User: The target is a tetratricopeptide repeat protein from Psychrobacter.

Target sequence: MSTNHPIKYIISNKISMYQKNITPLIQSLLIATMLSSSLITSACSAESSNTPILSNQSTPTEIYKLGLAYYEGDSVPEDDDKAFKLFQKAADQGYAPAKHYLGIMYYEGIGVDQDYHKAFEWVQ

Starting minibinder: SLEEKRKYLERIRDLRDFVREVEENGDDDVDDAEREIRRRMRGLPPEHSPAMYRRLVRRVRRAAA

A model of the two together, with the target as the first chain:
């Protein structure tokens, strides 16, 4: 039975069309919003922009949970680099769940260059 | 058990590749993509799967928005 694979070509065109139409509009809206709210939030927003910073005394569990937040992108914008660094920090302190995510991140090359050897080493 | 680790990690990679295809190609059927993610995640370790599931579903929903 012949299999036609038109989905890849159709999906490719949709993504290209969406990016062209939405990206400029989203950028314009973000710029306008920041400009229009700069008077109201200049004192409050500027100080809270760096809120997700851990203390030197944070437990491995707290470090891991912050790493999860950046990995999921649920309460903060997804940031694979920060997620990797936080998981590494917790794993260095012996926290096994963080080691598991490091293995996944090395296997897929997320936030770090892909390395199957380290992926297998870290996955438990 | 090295083979089991390899199969596990390959399932993770295949799942990410599926989601990336959805993100790049803009599939309009978000509910089907979510069902496929859930289907592929069956049997994965439950203690780590919820964060991965949420990440992938969020990416699919964002691509459809």
């Amino acid at each position: 039975m012949s299999t036609n694979h038109p989905i890849k070509y159709i999906i490719s065109n949709k993504i290209s069309m969406y990016q062209k139409n939405i990206t400029p509009l989203i950028q314009s809206l973000l710029i306008a919003t920041m400009l229009s709210s700069s008077l109201i939030t200049s004192a409050c927003s500027a100080e809270s922009s760096n809120t997700p910073i851990l203390s030197n005394q944070s437990t491995p569990t707290e470090i891991y949970k912050l790493g999860l937040a950046y990995y999921e992108g649920d309460s903060v914008p997804e940031d694979d680099d920060k997620a990797f660094k936080l998981f590494q920090k917790a794993a260095d302190q012996g926290y096994a769940p963080a080691k598991h995510y490091l293995g996944i991140m090395y296997y897929e090359g997320i936030g770090v260059d892909q390395d199957y050897h380290k992926a297998f080493e870290w996955v438990q | 058990s090295l083979e089991e680790k390899r199969k596990y990690l390959e399932r993770i990679r295949d799942l990410r590749d599926f989601v990336r295809e959805v993100e790049e190609n803009g599939d309009d059927d978000v509910d089907d993509a979510e069902r496929e993610i859930r289907r592929r995640m069956r049997g994965l370790p439950p203690e780590h799967s919820p964060a991965m599931y949420r990440r992938l579903v969020r990416r699919v929903r964002r691509a459809a928005a």

Expert: All structures and binding changes here are computed predictions, not laboratory measurements.

User: What does R58V do to the binder?

Expert: It is predicted to bind more weakly. Binder Arg58, in helix 3, only grazes target Glu72, Gly73 and Asp74, and with valine the complex cannot be placed reliably. This acidic patch may prefer a polar neighbor.

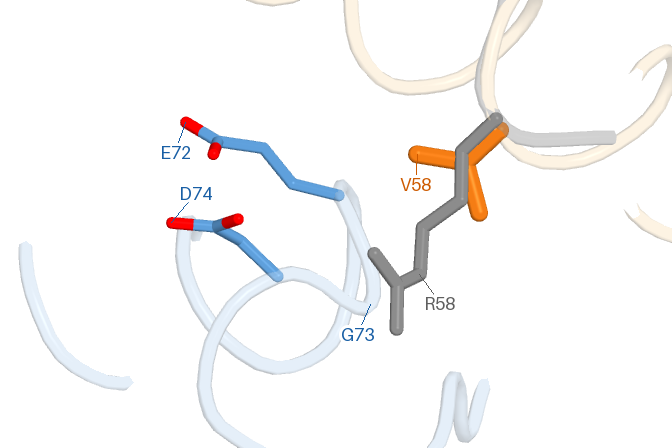
R58V overlaid on the earlier pose near target Glu72, Gly73 and Asp74, with the old side chain gray, the new one orange and target residues blue. Throughout, dashed lines are the polar contacts of just the one model drawn; a bond that most other predictions lack is treated as absent in the text.

User: What about L2Y with R54F?

Expert: The pair scores below the starting design. Binder Leu2 rests on target Phe120, and binder Arg54 forms a salt bridge with target Glu72. Phenylalanine cannot replace that charge, but the new pose is uncertain and either substitution could be responsible.

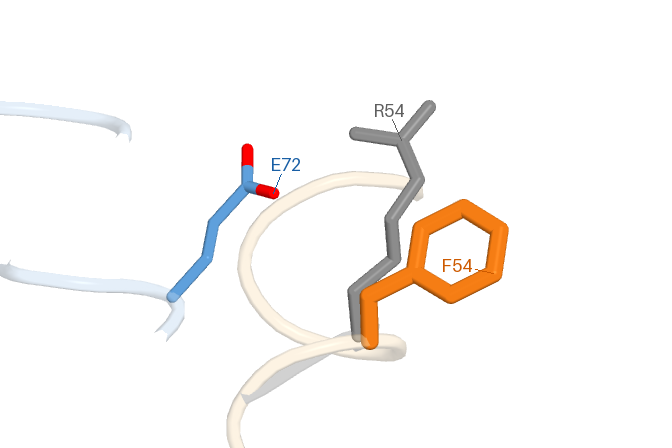
R54F overlaid on the earlier pose beside target Glu72.

User: And E24D?

Expert: Predicted binding is essentially unchanged, so the starting design remains the incumbent. Binder Glu24, in helix 1, brushes target Ile15. The pose moves, and the shorter aspartate makes no lasting contact.

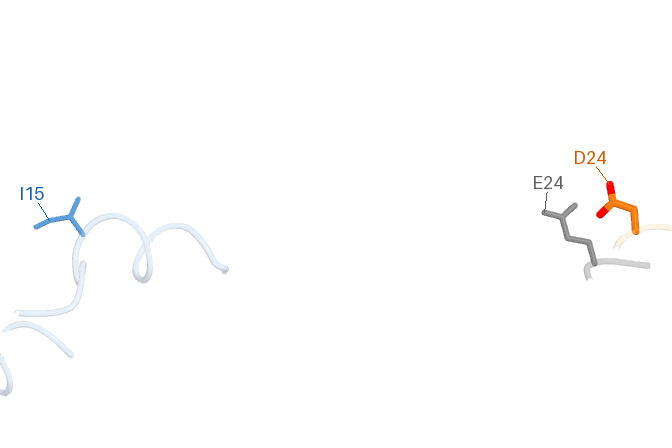
E24D near target Ile15.

User: How do L9F and R58N fare together?

Expert: This design ranks better and becomes the incumbent. Binder Leu9, in helix 1, packs against target Tyr107, Phe120 and Val123. Phenylalanine keeps those partners and adds Gly103, Ile104 and Ala119, apparently filling the hydrophobic surface more fully. Binder Asn58 turns a glancing contact into a hydrogen bond to the backbone of target Glu72. As the pose adjusts, binder Ala51 settles against target Tyr101, and binder Arg54 against target Glu72. Neither substitution can be credited alone.

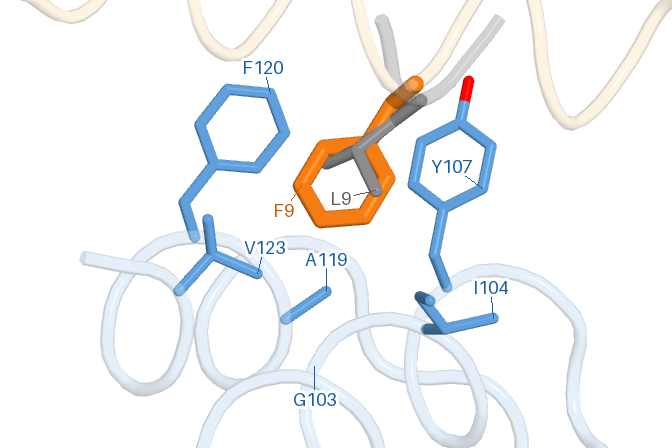
L9F among target Gly103, Ile104, Tyr107, Ala119, Phe120 and Val123.

User: What happens with Y8D?

Expert: It is expected to hurt. Binder Tyr8 both packs against and hydrogen bonds to target His100, while the short aspartate holds no consistent contact, suggesting that the ring's reach matters. In the altered pose, binder Ile12 meets target Ile104, but binder Lys5 loses a hydrogen bond to the backbone of target Phe120.

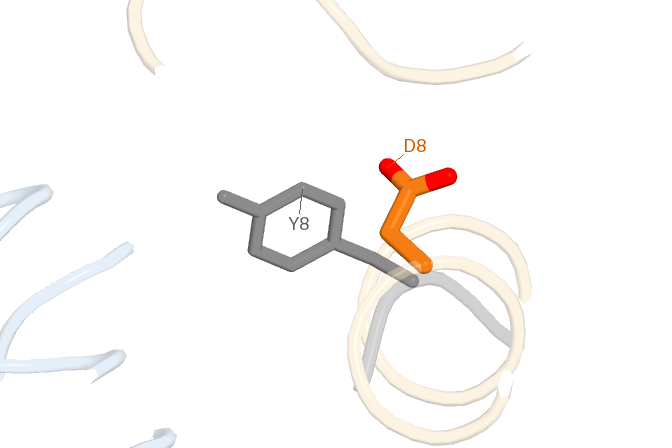
Y8D, with the old binder overlaid on the new pose and no target residue close enough to draw.

User: And R16N?

Expert: Predicted binding is stronger, making this the incumbent. Binder Arg16 merely lies against target Glu108 in the previous incumbent, whereas asparagine hydrogen bonds to it. The pose shifts, and binder Arg13 gains packing and a salt bridge with target Glu108, plus a hydrogen bond to the backbone of target Tyr107. The smaller residue may leave room for its neighbor to pair with the acid.

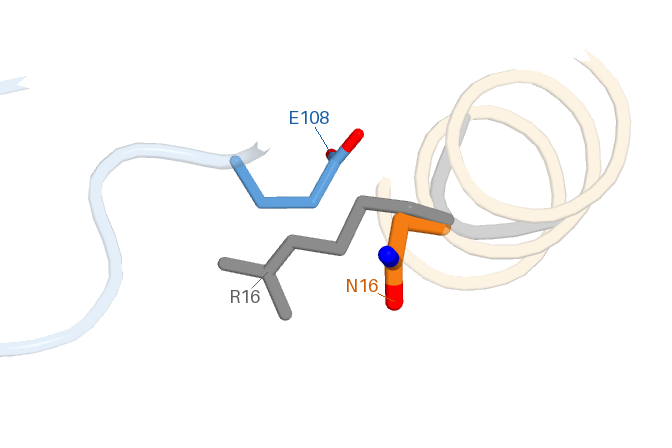
R16N beside target Glu108, with the old binder overlaid on the new pose.

User: What does R54E do?

Expert: It ranks far worse. Binder Arg54 lies along target Glu72 and forms a salt bridge with it. Glutamate yields no dependable pose, probably because it replaces that attraction with repulsion.

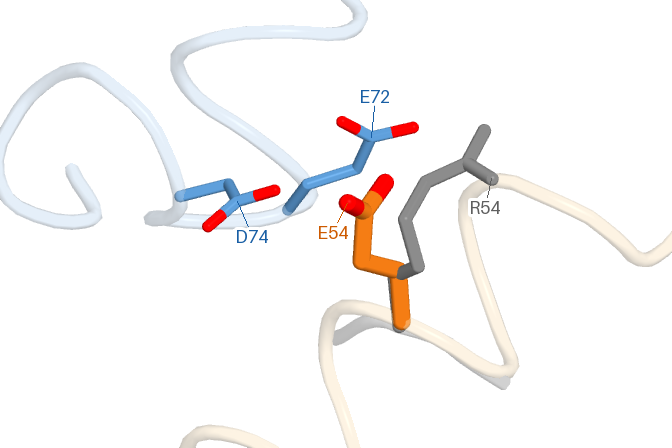
R54E overlaid on the earlier pose near target Glu72 and Asp74.

User: How about I12S?

Expert: The design is predicted to bind much more weakly. Binder Ile12 packs against target Glu108, and serine hydrogen bonds to it instead. The shifted pose also adds hydrogen bonds from binder Arg13 to target Glu108 and from binder His48 to target His100. These gains do not explain the drop, though isoleucine's particular shape may matter.

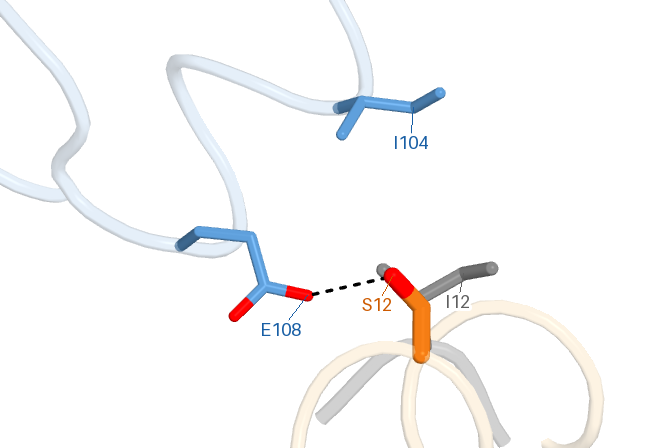
I12S near target Ile104 and Glu108.

User: What about E10S with A51W?

Expert: Together they score far below the incumbent, with no reliable pose. Binder Glu10 only skims target Tyr107, while binder Ala51 nestles against target Tyr71, Glu72 and Tyr101. Tryptophan may not fit there, although its effect is not isolated.

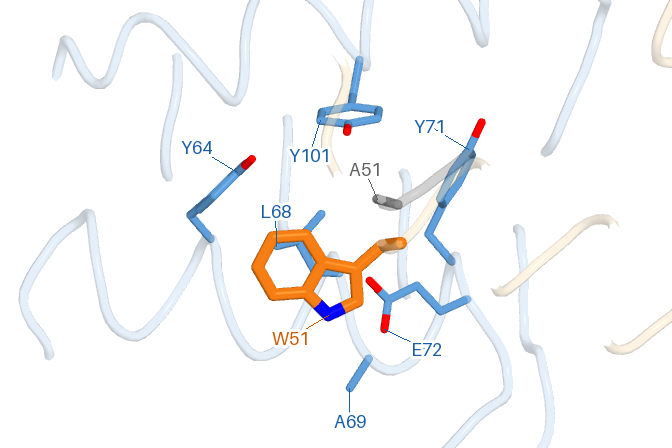
A51W overlaid on the earlier pose among target Tyr64, Leu68, Tyr71, Glu72 and Tyr101.

User: And R59E?

Expert: Predicted binding is much weaker. Binder Arg59, in helix 3, forms salt bridges with target Glu78 and Asp80. Glutamate leaves the binding position unresolved, plausibly because those acids repel it.

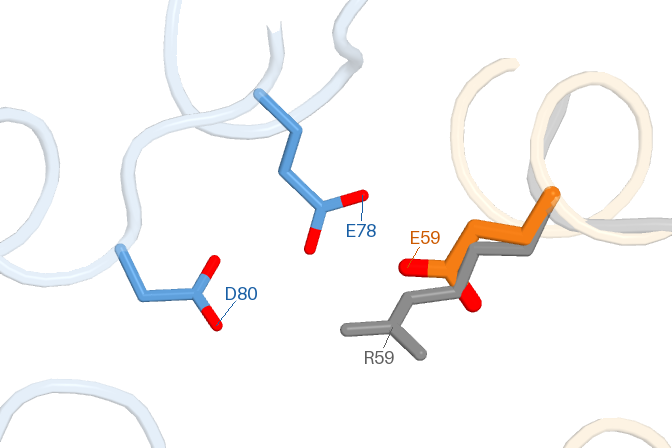
R59E overlaid on the earlier pose near target Glu78 and Asp80.

User: How does Y8L with R55Y compare?

Expert: It ranks much worse, and no trustworthy pose emerges. Leucine cannot make binder Tyr8's hydrogen bond to target His100. Binder Arg55 packs against target Tyr71, Glu72 and Ile110, hydrogen bonds to the Tyr71 backbone, and forms salt bridges with Glu78 and Asp80, which neutral tyrosine cannot do. Either loss could contribute.

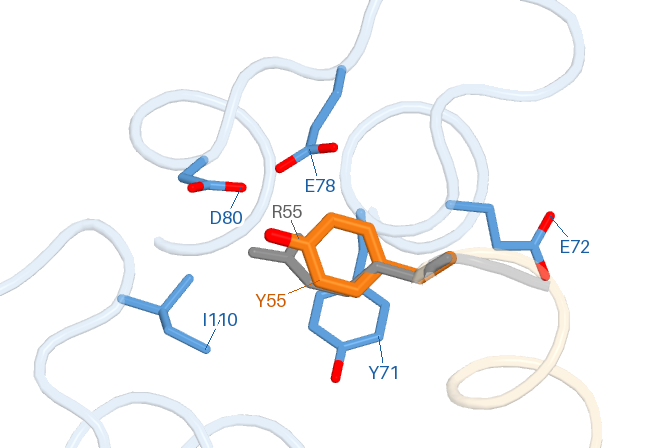
R55Y overlaid on the earlier pose among target Tyr71, Glu72, Glu78, Asp80 and Ile110.

User: What about I12F with D28S?

Expert: The pair is expected to hurt considerably. Binder Phe12 keeps isoleucine's contact with target Glu108 and adds Ile104, while binder loop position 28 has no stable target contact either way. The pose moves, and binder Arg13 gains contacts with target Glu108 and Tyr116. The contacts alone do not account for this result.

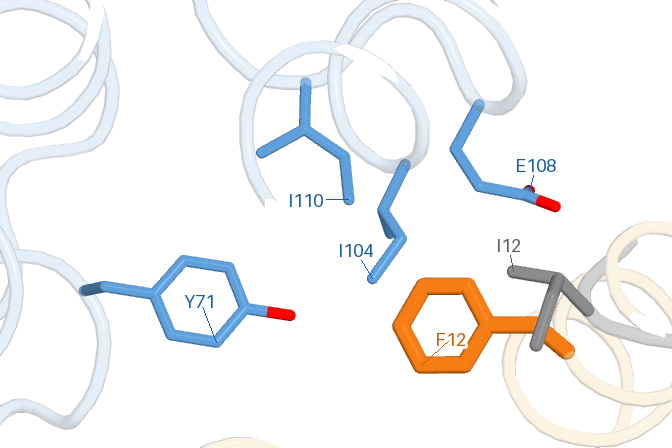
I12F among target Tyr71, Ile104, Glu108 and Ile110.

User: And M52I?

Expert: It is predicted to bind much more tightly and becomes the incumbent. Binder Met52, in helix 3, sits only loosely near target Tyr71, Tyr101 and Ile104, whereas isoleucine packs against Ile104. The branched, less flexible side chain may seat the helix better. With the shift, binder His48 packs against target Tyr101 and hydrogen bonds to it through its side chain instead of its backbone, while binder Ile12 loses its packing against target Glu108.

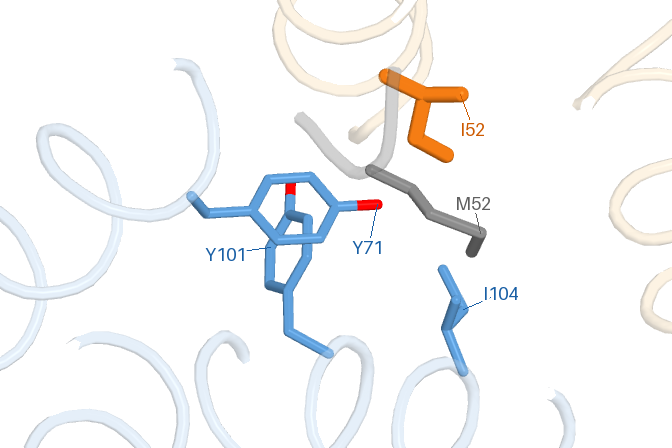
M52I near target Tyr71, Tyr101 and Ile104.

User: What does H48L do?

Expert: It scores far below the incumbent. Binder His48, in a loop, lies against target Pro97, His100 and Tyr101. In a shifted pose, leucine still touches His100 and Tyr101 but loses Pro97, and hydrogen bonds to Tyr101 only through its backbone. The site seems to suit a flat, polar ring.

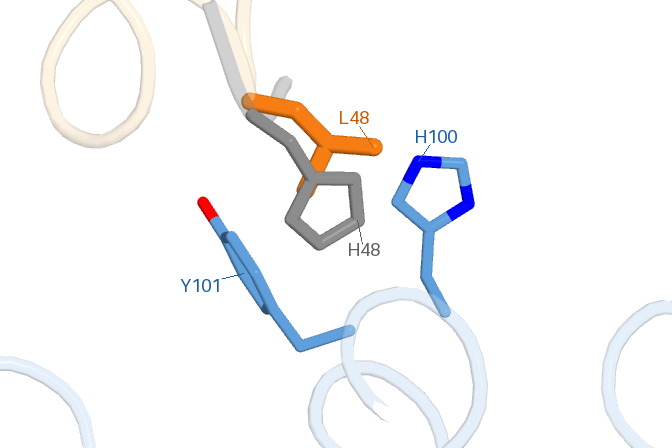
H48L near target His100 and Tyr101, with the old binder overlaid on the new pose.

User: How about E24N?

Expert: It ranks about the same, so the incumbent stays. The pose moves, but neither residue at binder position 24 engages the target consistently.

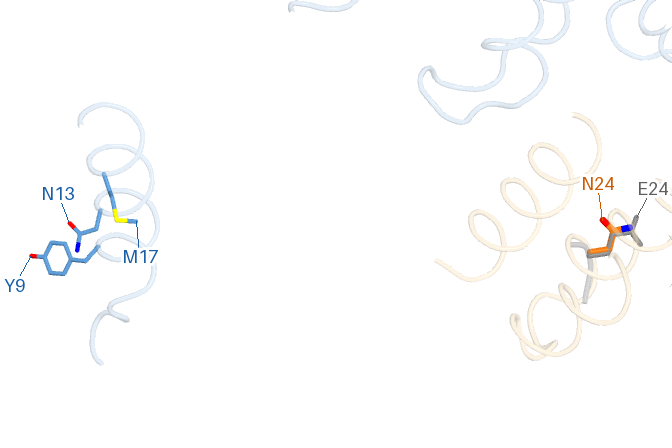
E24N near target Tyr9, Asn13 and Met17.

User: And E23N with A51L?

Expert: Predicted binding is far weaker, and the pose is uncertain. Binder Glu23 has no regular target partner, while binder Ala51 fits against target Glu72 and Tyr101. Crowding by leucine is the likelier cause, though the pairing leaves that unproven.

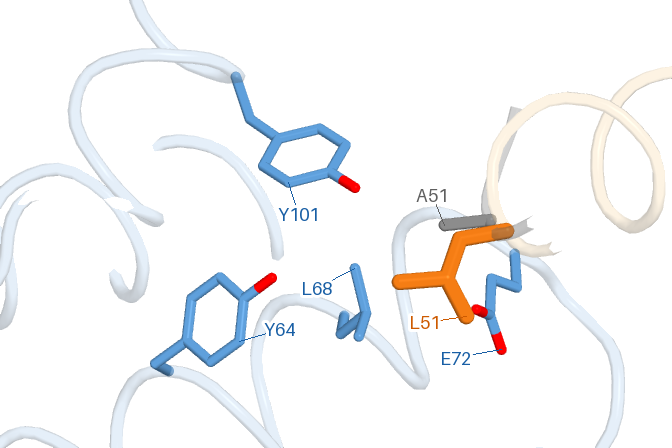
A51L overlaid on the earlier pose among target Tyr64, Leu68, Glu72 and Tyr101.

User: What does E23I do?

Expert: It scores level with the incumbent and is not carried forward. Binder position 23 remains without a lasting target contact, although a change in pose brings binder Arg13 against target Tyr116.

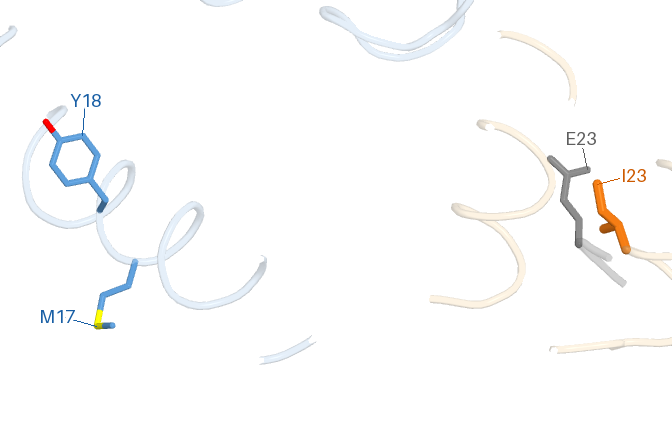
E23I near target Met17 and Tyr18.

User: What about I12R with A51G?

Expert: This design ranks far worse. Binder Ile12 now only grazes target Ile104, whereas arginine packs against it and forms a salt bridge with target Glu108. However, binder Arg13 loses its packing against target Tyr107 and Glu108 and its hydrogen bond to the Tyr107 backbone, so the arginines may compete. Binder Gly51 reduces alanine's packing against target Glu72 and Tyr101 to light contact, and may loosen the helix. The shifted pose adds a salt bridge from binder Arg54 to target Asp74, among other gains, but these seem not to compensate. The substitutions' effects cannot be separated.

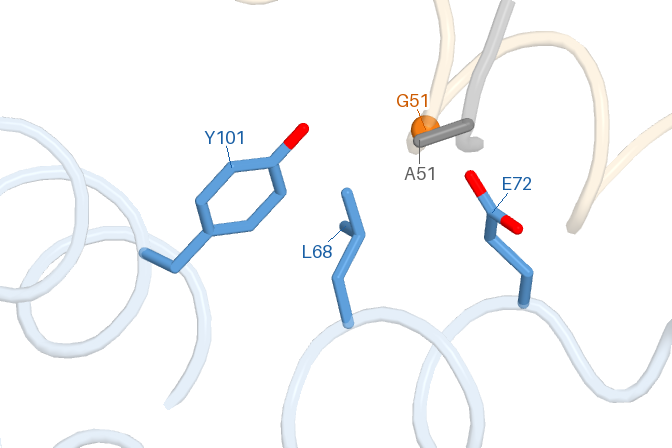
A51G near target Leu68, Glu72 and Tyr101.

User: Which design is best overall?

Expert: The one carrying L9F, R16N, M52I and R58N. It ranks far better than the start, and its interface is predicted with confidence.

Final sequence: SLEEKRKYFERIRDLNDFVREVEENGDDDVDDAEREIRRRMRGLPPEHSPAIYRRLVNRVRRAAA

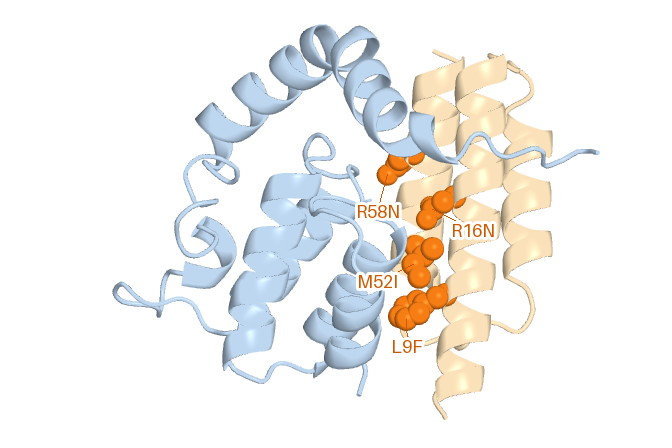
The final complex, with the target pale blue, the binder pale orange and side chains that differ from the start as orange spheres.

User: What does this target want from a binder?

Expert: The predictions favor hydrophobic packing from helix 1, with binder Phe9 against target Gly103, Ile104, Tyr107, Phe120 and Val123, and binder Leu2, Lys5 and Arg6 around target Phe120. Polar rings suit binder positions 8 and 48, with tyrosine on target His100 and histidine on target His100 and Tyr101. Binder Arg13 and the shorter Asn16 share target Glu108.

In helix 3, they favor isoleucine at binder position 52 against target Ile104, and positive charge facing the acidic patch. Binder Arg54 pairs with target Glu72, and binder Arg55 with target Glu78 and Asp80. Binder Arg62 also reaches target Glu78, while binder Asn58 hydrogen bonds to the backbone of target Glu72.

They disfavor acids at binder positions 8, 54 and 59, valine at 58 and leucine at 48. Binder Ile12 and Ala51 appear best kept, since designs with either smaller or larger replacements rank far worse, although only I12S is tested alone. Binder positions 23 and 24 look tolerant but offer no predicted gain.